# A nanobody against a four helix bundle

How does a binder grip a surface where oily side chains sit right beside charged ones? Covering hydrocarbon is usually favorable, but covering a charge can be costly unless something replaces the water around it. That is the problem posed by our target, a four helix bundle protein from a Planctomycetota bacterium.

The target sequence: MPLASFKELIVWQRARVVVVQVYRLASIGRISRDLGFRSQIQRAAVSVMANIAEGAERDNFREFAYLLRVAKASAGELRSHLILAGDLGFCHQEDIERLEDDLVQISSMLTALIKRQVERSAYTRKA

The starting nanobody: QVQLVESGGGLVQPGGSLRLSCAASRSISSNFIVGWYRQAPGKERESVASHLPYGILIYADSVKGRFTISRDNAKNTVYLQMNSLKPEDTAVYYCTTDSYGEILLSWGQGTQVTVSS

Modelled complex:
């Protein structure tokens, strides 16, 4: 069944949750006053969500896989930023750990989805 | 995996109210994404309301202030309270949720809501 919209993808919905939570955390405390750090974590978070959506809009399995890989890389970047936020005392460790777990699950879902698109590309390749 | 059954649809006059219910076949964790989508004839289905983790509630602009999503975890049930209904709200309404190990949201069978004078 083709997708009616990227909104039907669980991984996109999970990315949206992470983006909203990252923006909530970035609006308070020490992160709100460190504009460079704030900008970097918000950008990485939005990139996860945006690249999933953009990839799903492509009618090409290879292009979808490529953009899902960019989303996965952004999820890794965001995880690195969140670890740093915890080390610097910018956030409670519980908040960092919960978001870290969310991002690990997103990365796992992206890996599985990428593999599926690569397999579909092999079966439907146009010469 | 999880089965979802919607109920509470029907025919209502403009300005009226309906409460939709969605019963899940098993426990829906507070970490699951739950939501309501609708599809009018000849149109693509659209998100109406989402109850997301961290207490995040999202509503389509067309229903904001009129519809309220809620959930009762003890009963494994999701609700959509629909007030001030308009003919434009006429559609089949679907409950959705996360599914472990799936790529796509899980969907119910749908319940018809018709708003007609």
């Amino acid at each position: 069944m083709p997708l009616a919209s990227f909104k039907e993808l669980i991984v996109w919905q999970r990315a949206r949750v992470v983006v909203v939570q990252v923006y909530r955390l970035a609006s308070i405390g020490r992160i709100s006053r460190d504009l460079g750090f704030r900008s970097q974590i918000q950008r990485a978070a939005v990139s996860v969500m945006a690249n999933i959506a953009e990839g799903a809009e492509r009618d090409n399995f290879r292009e979808f896989a490529y953009l899902l890989r960019v989303a996965k890389a952004s999820a890794g970047e965001l995880r690195s930023h969140l670890i740093l936020a915890g080390d610097l005392g910018f956030c409670h460790q519980e908040d960092i750990e919960r978001l870290e777990d969310d991002l690990v699950q997103i990365s796992s879902m992206l890996t599985a989805l990428i593999k599926r698109q690569v397999e579909r590309s092999a079966y439907t390749r146009k010469a | 995996q999880v089965q979802l059954v919607e109920s509470g649809g029907g025919l209502v006059q403009p300005g009226g109210s309906l409460r939709l219910s969605c019963a899940a076949s098993r426990s829906i964790s507070s970490n699951f994404i739950v939501g309501w989508y609708r599809q009018a004839p000849g149109k693509e289905r659209e998100s109406v309301a989402s109850h997301l983790p961290y207490g995040i509630l999202i509503y389509a602009d067309s229903v904001k202030g009129r519809f309220t999503i809620s959930r009762d975890n003890a009963k494994n049930t999701v609700y959509l309270q629909m007030n001030s209904l308009k003919p434009e709200d006429t559609a089949v309404y679907y409950c959705t949720t996360d599914s472990y190990g799936e790529i796509l949201l899980s969907w119910g069978q749908g319940t018809q809501v018709t708003v007609s004078s």

All the structures and binding effects we discuss are computed, and none is measured in a laboratory. Numbering runs sequentially along each chain, without an antibody numbering scheme. Mutations are always in the binder, and each mutant is built on, and compared with, the current lead.

## I to L at position 33

We begin in CDR1, where the binder's I33 rests against target Q13 and R14. With leucine there, computed binding goes up, and this mutant becomes the current lead. L33 has the same partners, so the contacts don't explain the gain. Perhaps moving the branch away from the backbone improves the fit.

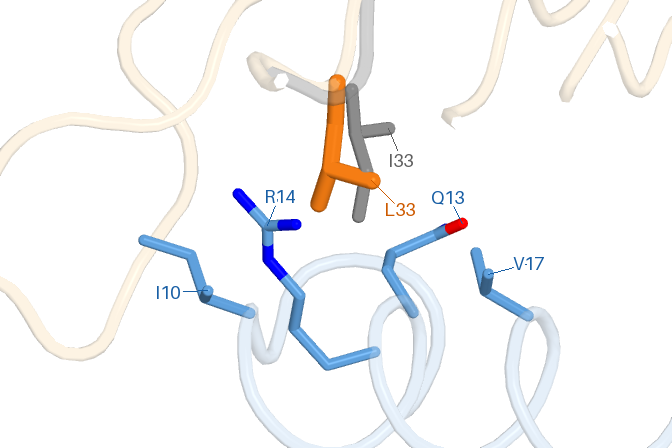
I to L at position 33, with the old side chain gray, the new one orange, and target I10, Q13, R14 and V17 blue. In every panel, a dashed line is a polar contact in that particular model; the text counts only contacts that most of the models share.

## D to G at position 98, L to P at position 105

In CDR3, D98 touches target I10 and forms a salt bridge with R14. L105 lies against target E8 and shares a backbone hydrogen bond with it.

Computed binding rises, and we keep both mutations. G98 hydrogen-bonds to R14 through its backbone, while P105 loses its hydrogen bond but touches E8 and I10. Binder L33 now reaches I10, and binder Y100 engages target R14 and D102. The loop may be settling closer, though we cannot credit either mutation alone.

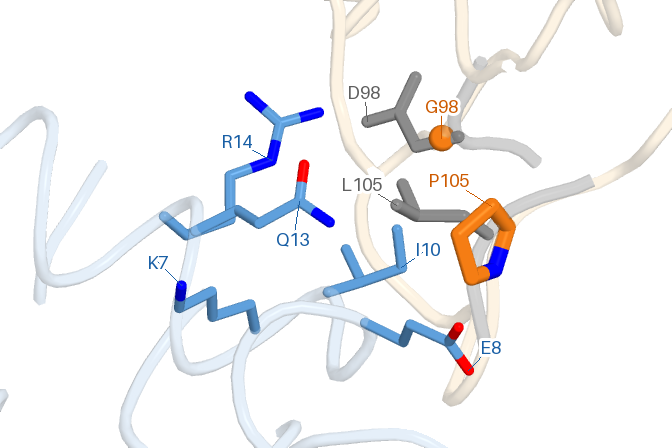
D to G at position 98 and L to P at position 105, near target E8, I10 and R14.

## Y to F at positions 54 and 100, I to L at position 103

Y54, in CDR2, lies against target V17, Q21 and R98, hydrogen-bonding to D102 and, through backbone, to R24. Y100 covers target R14, Q105 and M109 and also bonds to D102. I103 pairs backbones with target I10 and touches L113 and R116.

Here computed binding goes down. Neither phenylalanine can bond to D102, the R24 bond disappears, and L103 loses R116. Stripping hydroxyls from beside a carboxylate is a plausible cost.

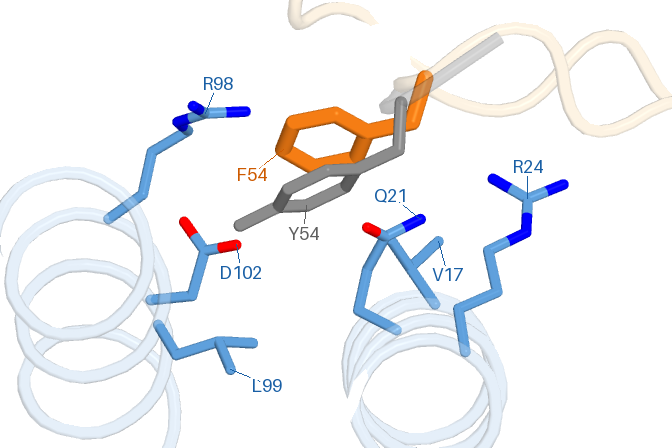
Y to F at position 54, with target V17, Q21, R24, R98 and D102.

## F to Y at position 32, Y to W at position 100

F32 only grazes target R14, while Y100 spans R14, Q105 and M109 and bonds to D102. Computed binding holds about level, so the current lead stays. Y32 remains peripheral. W100 gives up the hydrogen bond but packs against D102 and I106, possibly an even trade.

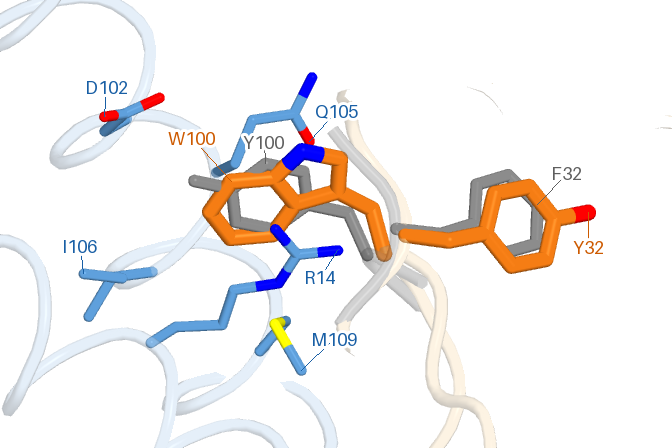
F to Y at position 32 and Y to W at position 100, with target R14, D102, I106 and M109.

## L to I at position 33, Y to I at position 54, L to M at position 104

L33 touches target I10, Q13 and R14, Y54 reaches from V17 across to R98 and D102, and L104 meets L3 and E8.

The mutant's computed binding drops. I33 loses I10, M104 loses E8, and I54 keeps only V17 and Q21. Undoing the leucine gain probably contributes, as may a side chain too short to span the helices at 54.

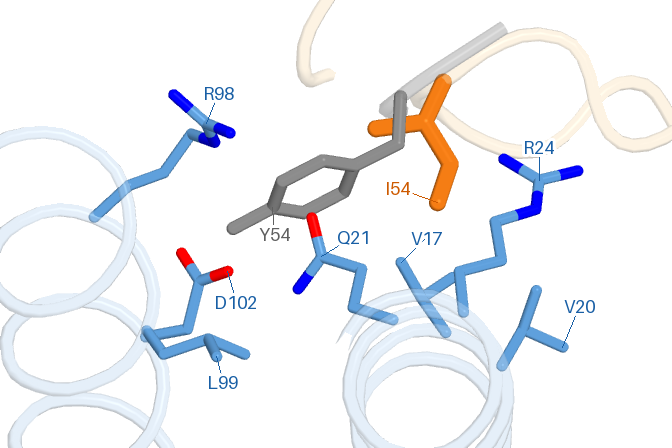
Y to I at position 54, among target V17, Q21, R98 and D102.

## G to P at position 101, E to N at position 102

Binder G101 skims target M109, and binder E102 skims I10 and M109. Computed binding hardly moves, and we keep neither mutation. Both new residues stay marginal. Backbone hydrogen bonds to target R14 and R24 vanish while Y100 gains one to S108, so small shifts may be cancelling.

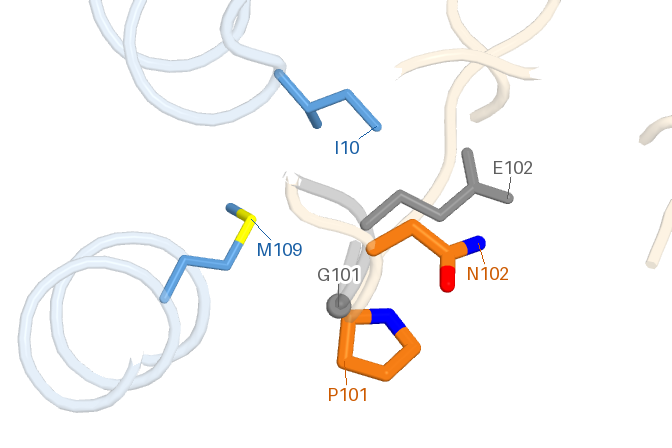
G to P at position 101 and E to N at position 102, near target I10 and M109.

## L to V at position 33, Y to M at position 100, I to Q at position 103

L33 sits against target I10, Q13 and R14, Y100 against R14, Q105 and M109, and I103 against L113 and R116.

Computed binding falls steeply, and no reliable complex is predicted. Shortening one side chain, removing a ring and making another polar could each weaken packing, but we cannot separate them.

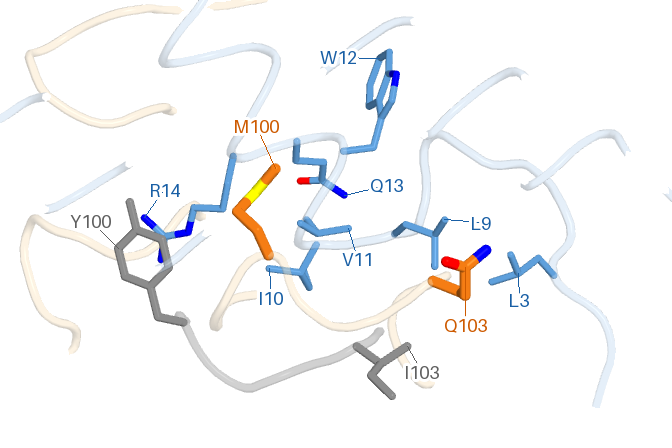
Y to M at position 100 and I to Q at position 103, laid onto the earlier design's pose, with target I10, Q13 and R14.

## L to N at position 33, I to T at position 56, S to G at position 99

L33 contacts target I10, Q13 and R14, and I56 covers V17 and V20. S99 only brushes I10, R14 and M109.

We see a large drop in computed binding. N33 hydrogen-bonds to Q13 and R14 but loses I10, T56 leaves both valines, and G99 remains marginal. New hydrogen bonds apparently fail to repay the lost hydrophobic contact.

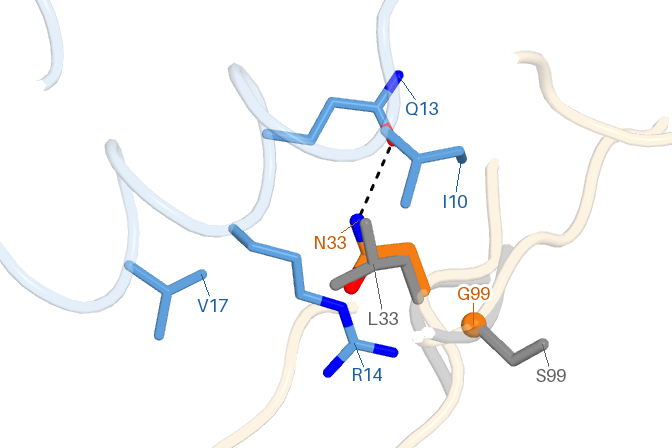
L to N at position 33 and S to G at position 99, with target I10, Q13 and R14.

## L to T at position 52, I to F at position 58, Y to W at position 100

In CDR2, L52 touches target V17 and I58 touches R16. Y100 lies over R14, Q105 and M109, bonded to D102.

Computed binding goes up, and all three mutations enter the current lead. T52 keeps V17, F58 covers V20 as well as R16, and W100 adds packing on D102 and I106. Broader rings may explain the gain. Since tryptophan brought no net benefit alongside Y32, the CDR2 mutations may matter, but none is isolated.

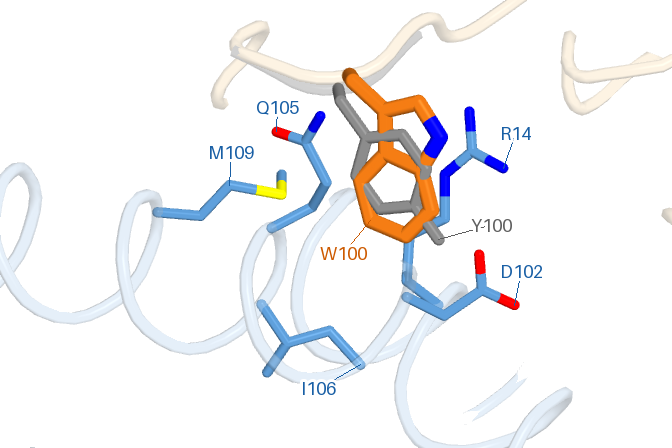
Y to W at position 100, against target R14, D102, Q105, I106 and M109.

## T to S at position 52, Y to S at position 54, W to F at position 100

T52 touches target V17. Y54 spans V17, Q21, R98 and D102, and W100 covers R14, D102, Q105, I106 and M109.

Down goes computed binding, by a wide margin. S52 still meets V17, but S54 scarcely reaches the target and F100 keeps only R14 and Q105. Shrinking both aromatic residues likely uncovers too much surface.

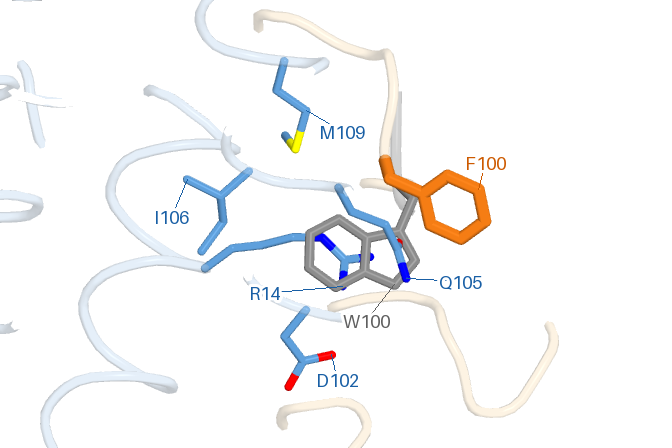
W to F at position 100, with target R14, Q105, I106 and M109.

## Y to E at position 54, G to L at position 98, S to D at position 99

Y54 bonds to target D102 and R24, G98 bonds through its backbone to R14, and S99 grazes I10 and R14.

Computed binding plunges, leaving no trustworthy pose to inspect. Glutamate might be repelled by target D102, and leucine might crowd the loop, but both are guesses.

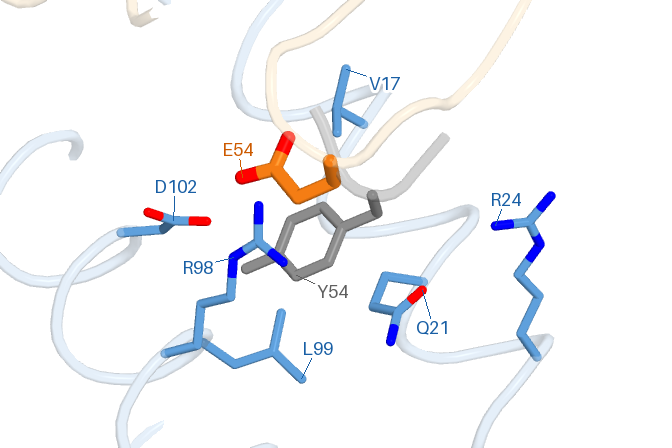
Y to E at position 54, laid onto the earlier design's pose, with target R24, R98 and D102.

## Y to N at position 54

Y54 packs against target V17, Q21, R98 and D102, with hydrogen bonds to D102 and R24. This single mutation sends computed binding sharply down. N54 makes only glancing contact and neither bond. The position therefore matters by itself, probably because tyrosine combines reach, a flat ring and a hydroxyl.

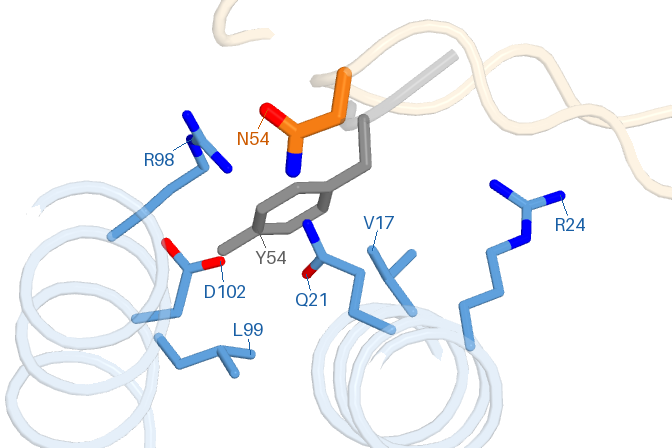
Y to N at position 54, with target V17, Q21, R98 and D102.

## Y to S at position 54, G to W at position 55, P to F at position 105

Y54 bridges target V17 and D102, G55 lies just within reach of R24, and P105 rests on I10.

Computed binding is far lower, with no dependable placement of the binder. Losing the tyrosine may be enough, so we learn little about the added rings.

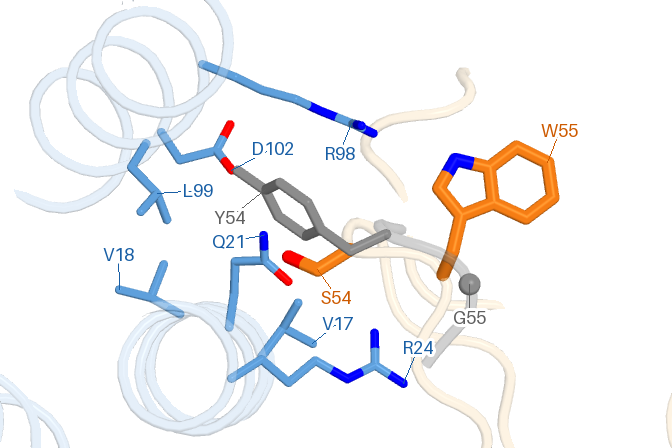
Y to S at position 54 and G to W at position 55, laid onto the earlier design's pose, near target Q21, R24 and D102.

## G to L at position 98

G98 contacts the target through a backbone hydrogen bond to R14. With leucine, computed binding collapses and no convincing complex emerges. The starting aspartate was accommodated, perhaps because it paired with R14. Leucine would bring bulk without that compensation.

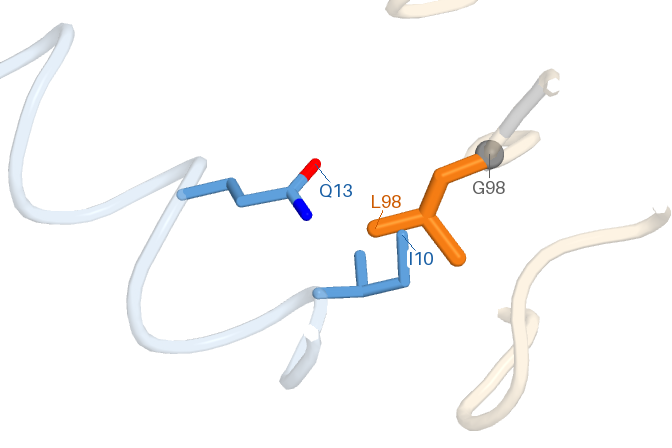
G to L at position 98, laid onto the earlier design's pose, near target I10 and Q13.

## L to N at position 33

L33 nestles against target I10, Q13 and R14. Computed binding goes down heavily. N33 touches only I10, and binder Y54 loses its bond to target R24. Asparagine is close to leucine in size, so polarity is the likely problem.

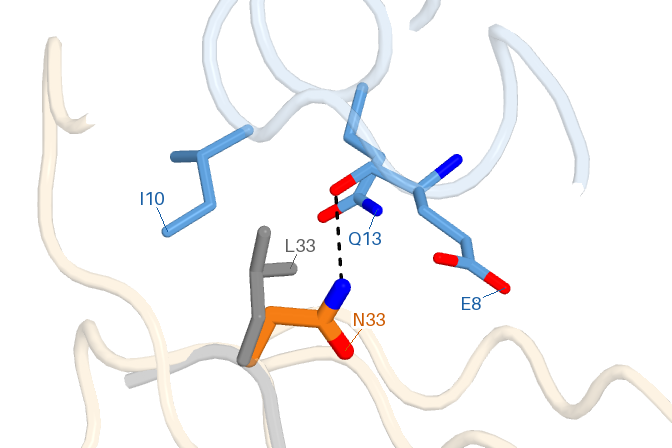
L to N at position 33, with the old binder laid onto the new pose, near target E8, I10 and Q13.

## L to W at position 104

In the current lead, L104 only brushes target M1, L3, E8, L9 and I10. Computed binding is essentially unchanged, and leucine stays. W104 packs against L3, E8 and L9, while binder W107 loses target M1, so contact may simply be redistributed.

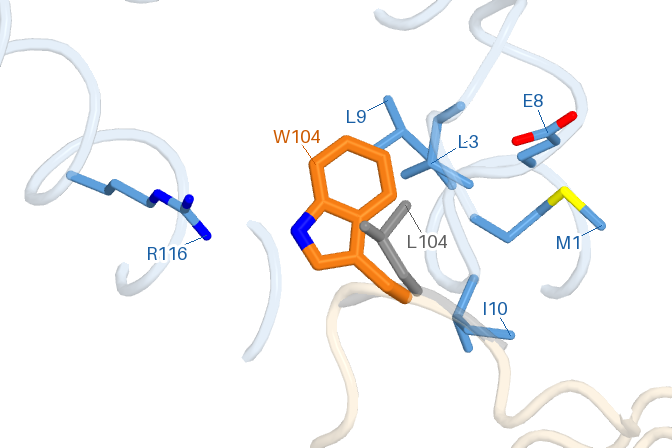
L to W at position 104, with target M1, L3, E8 and L9.

## G to I at position 101, L to A at position 104

G101 skims target M109, and L104 lightly touches the target's N-terminal stretch. Computed binding drops a long way, with no credible pose. Such light contacts don't explain it. Proline was tolerated at 101, so isoleucine's branched bulk, or the lost leucine, may disturb the loop.

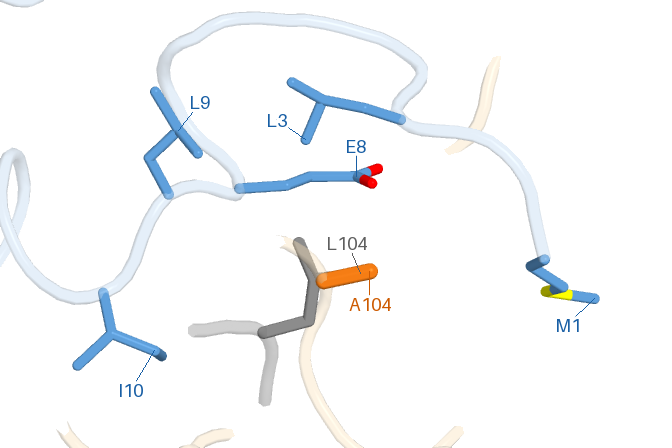
L to A at position 104, with target L3, E8, L9 and I10.

## I to E at position 56, S to Q at position 99, L to Y at position 104

I56 packs against target V20 and R24. S99 grazes I10 and R14, and L104 grazes the N-terminal stretch.

Computed binding declines. E56 keeps V20 and gains a salt bridge to R24 and a hydrogen bond to Q21. Y104 packs on L3 and L9, and Q99 stays marginal. However, binder L33 loses target I10 and Y54 loses its R24 bond. Those losses, or the cost of desolvating glutamate, may outweigh the gains.

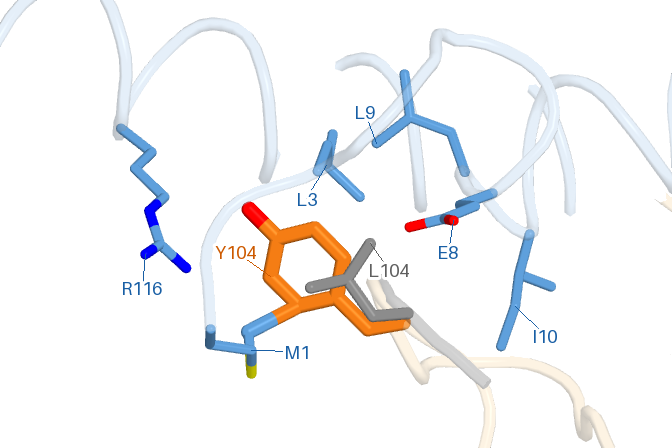
L to Y at position 104, with target L3, E8 and L9.

## What the target asks of a binder

The best design carries L33, T52, F58, G98, W100 and P105. Its computed binding is far above the starting nanobody's, and its interface is predicted with confidence.

The final sequence: QVQLVESGGGLVQPGGSLRLSCAASRSISSNFLVGWYRQAPGKERESVASHTPYGILFYADSVKGRFTISRDNAKNTVYLQMNSLKPEDTAVYYCTTGSWGEILPSWGQGTQVTVSS

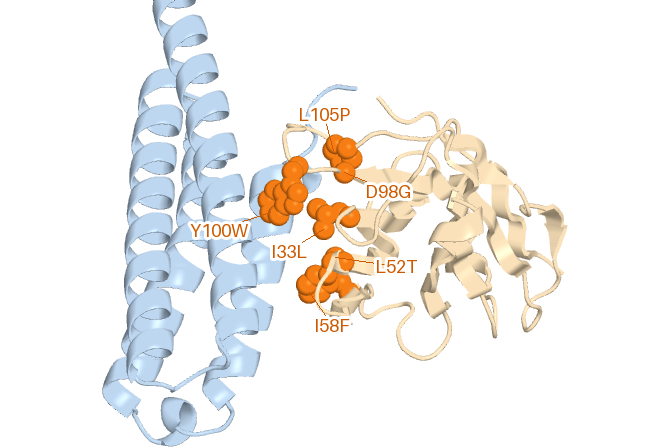
The final complex, with the target pale blue, the binder pale orange, and side chains that differ from the start as orange spheres.

The predictions favor leucine at 33 against target I10, Q13 and R14, tyrosine at 54 reaching from V17 to D102, and glycine at 98 with its backbone bonded to R14. Single mutations support these positions most directly.

From combined mutations, they also favor a large aromatic residue at 100 over target R14 and M109, hydrophobic side chains at 56 and 58 around V20, and isoleucine at 103 against L113 and R116, its backbone paired with I10. Proline at 105 rests on I10, and the binder's framework R45 supplies a salt bridge to target E8.

They argue against a polar residue at 33, a smaller one at 54 and hydrophobic bulk at 98, and show no reward for enlarging 104. On this surface, added hydrogen bonds and salt bridges are not predicted to make up for lost packing.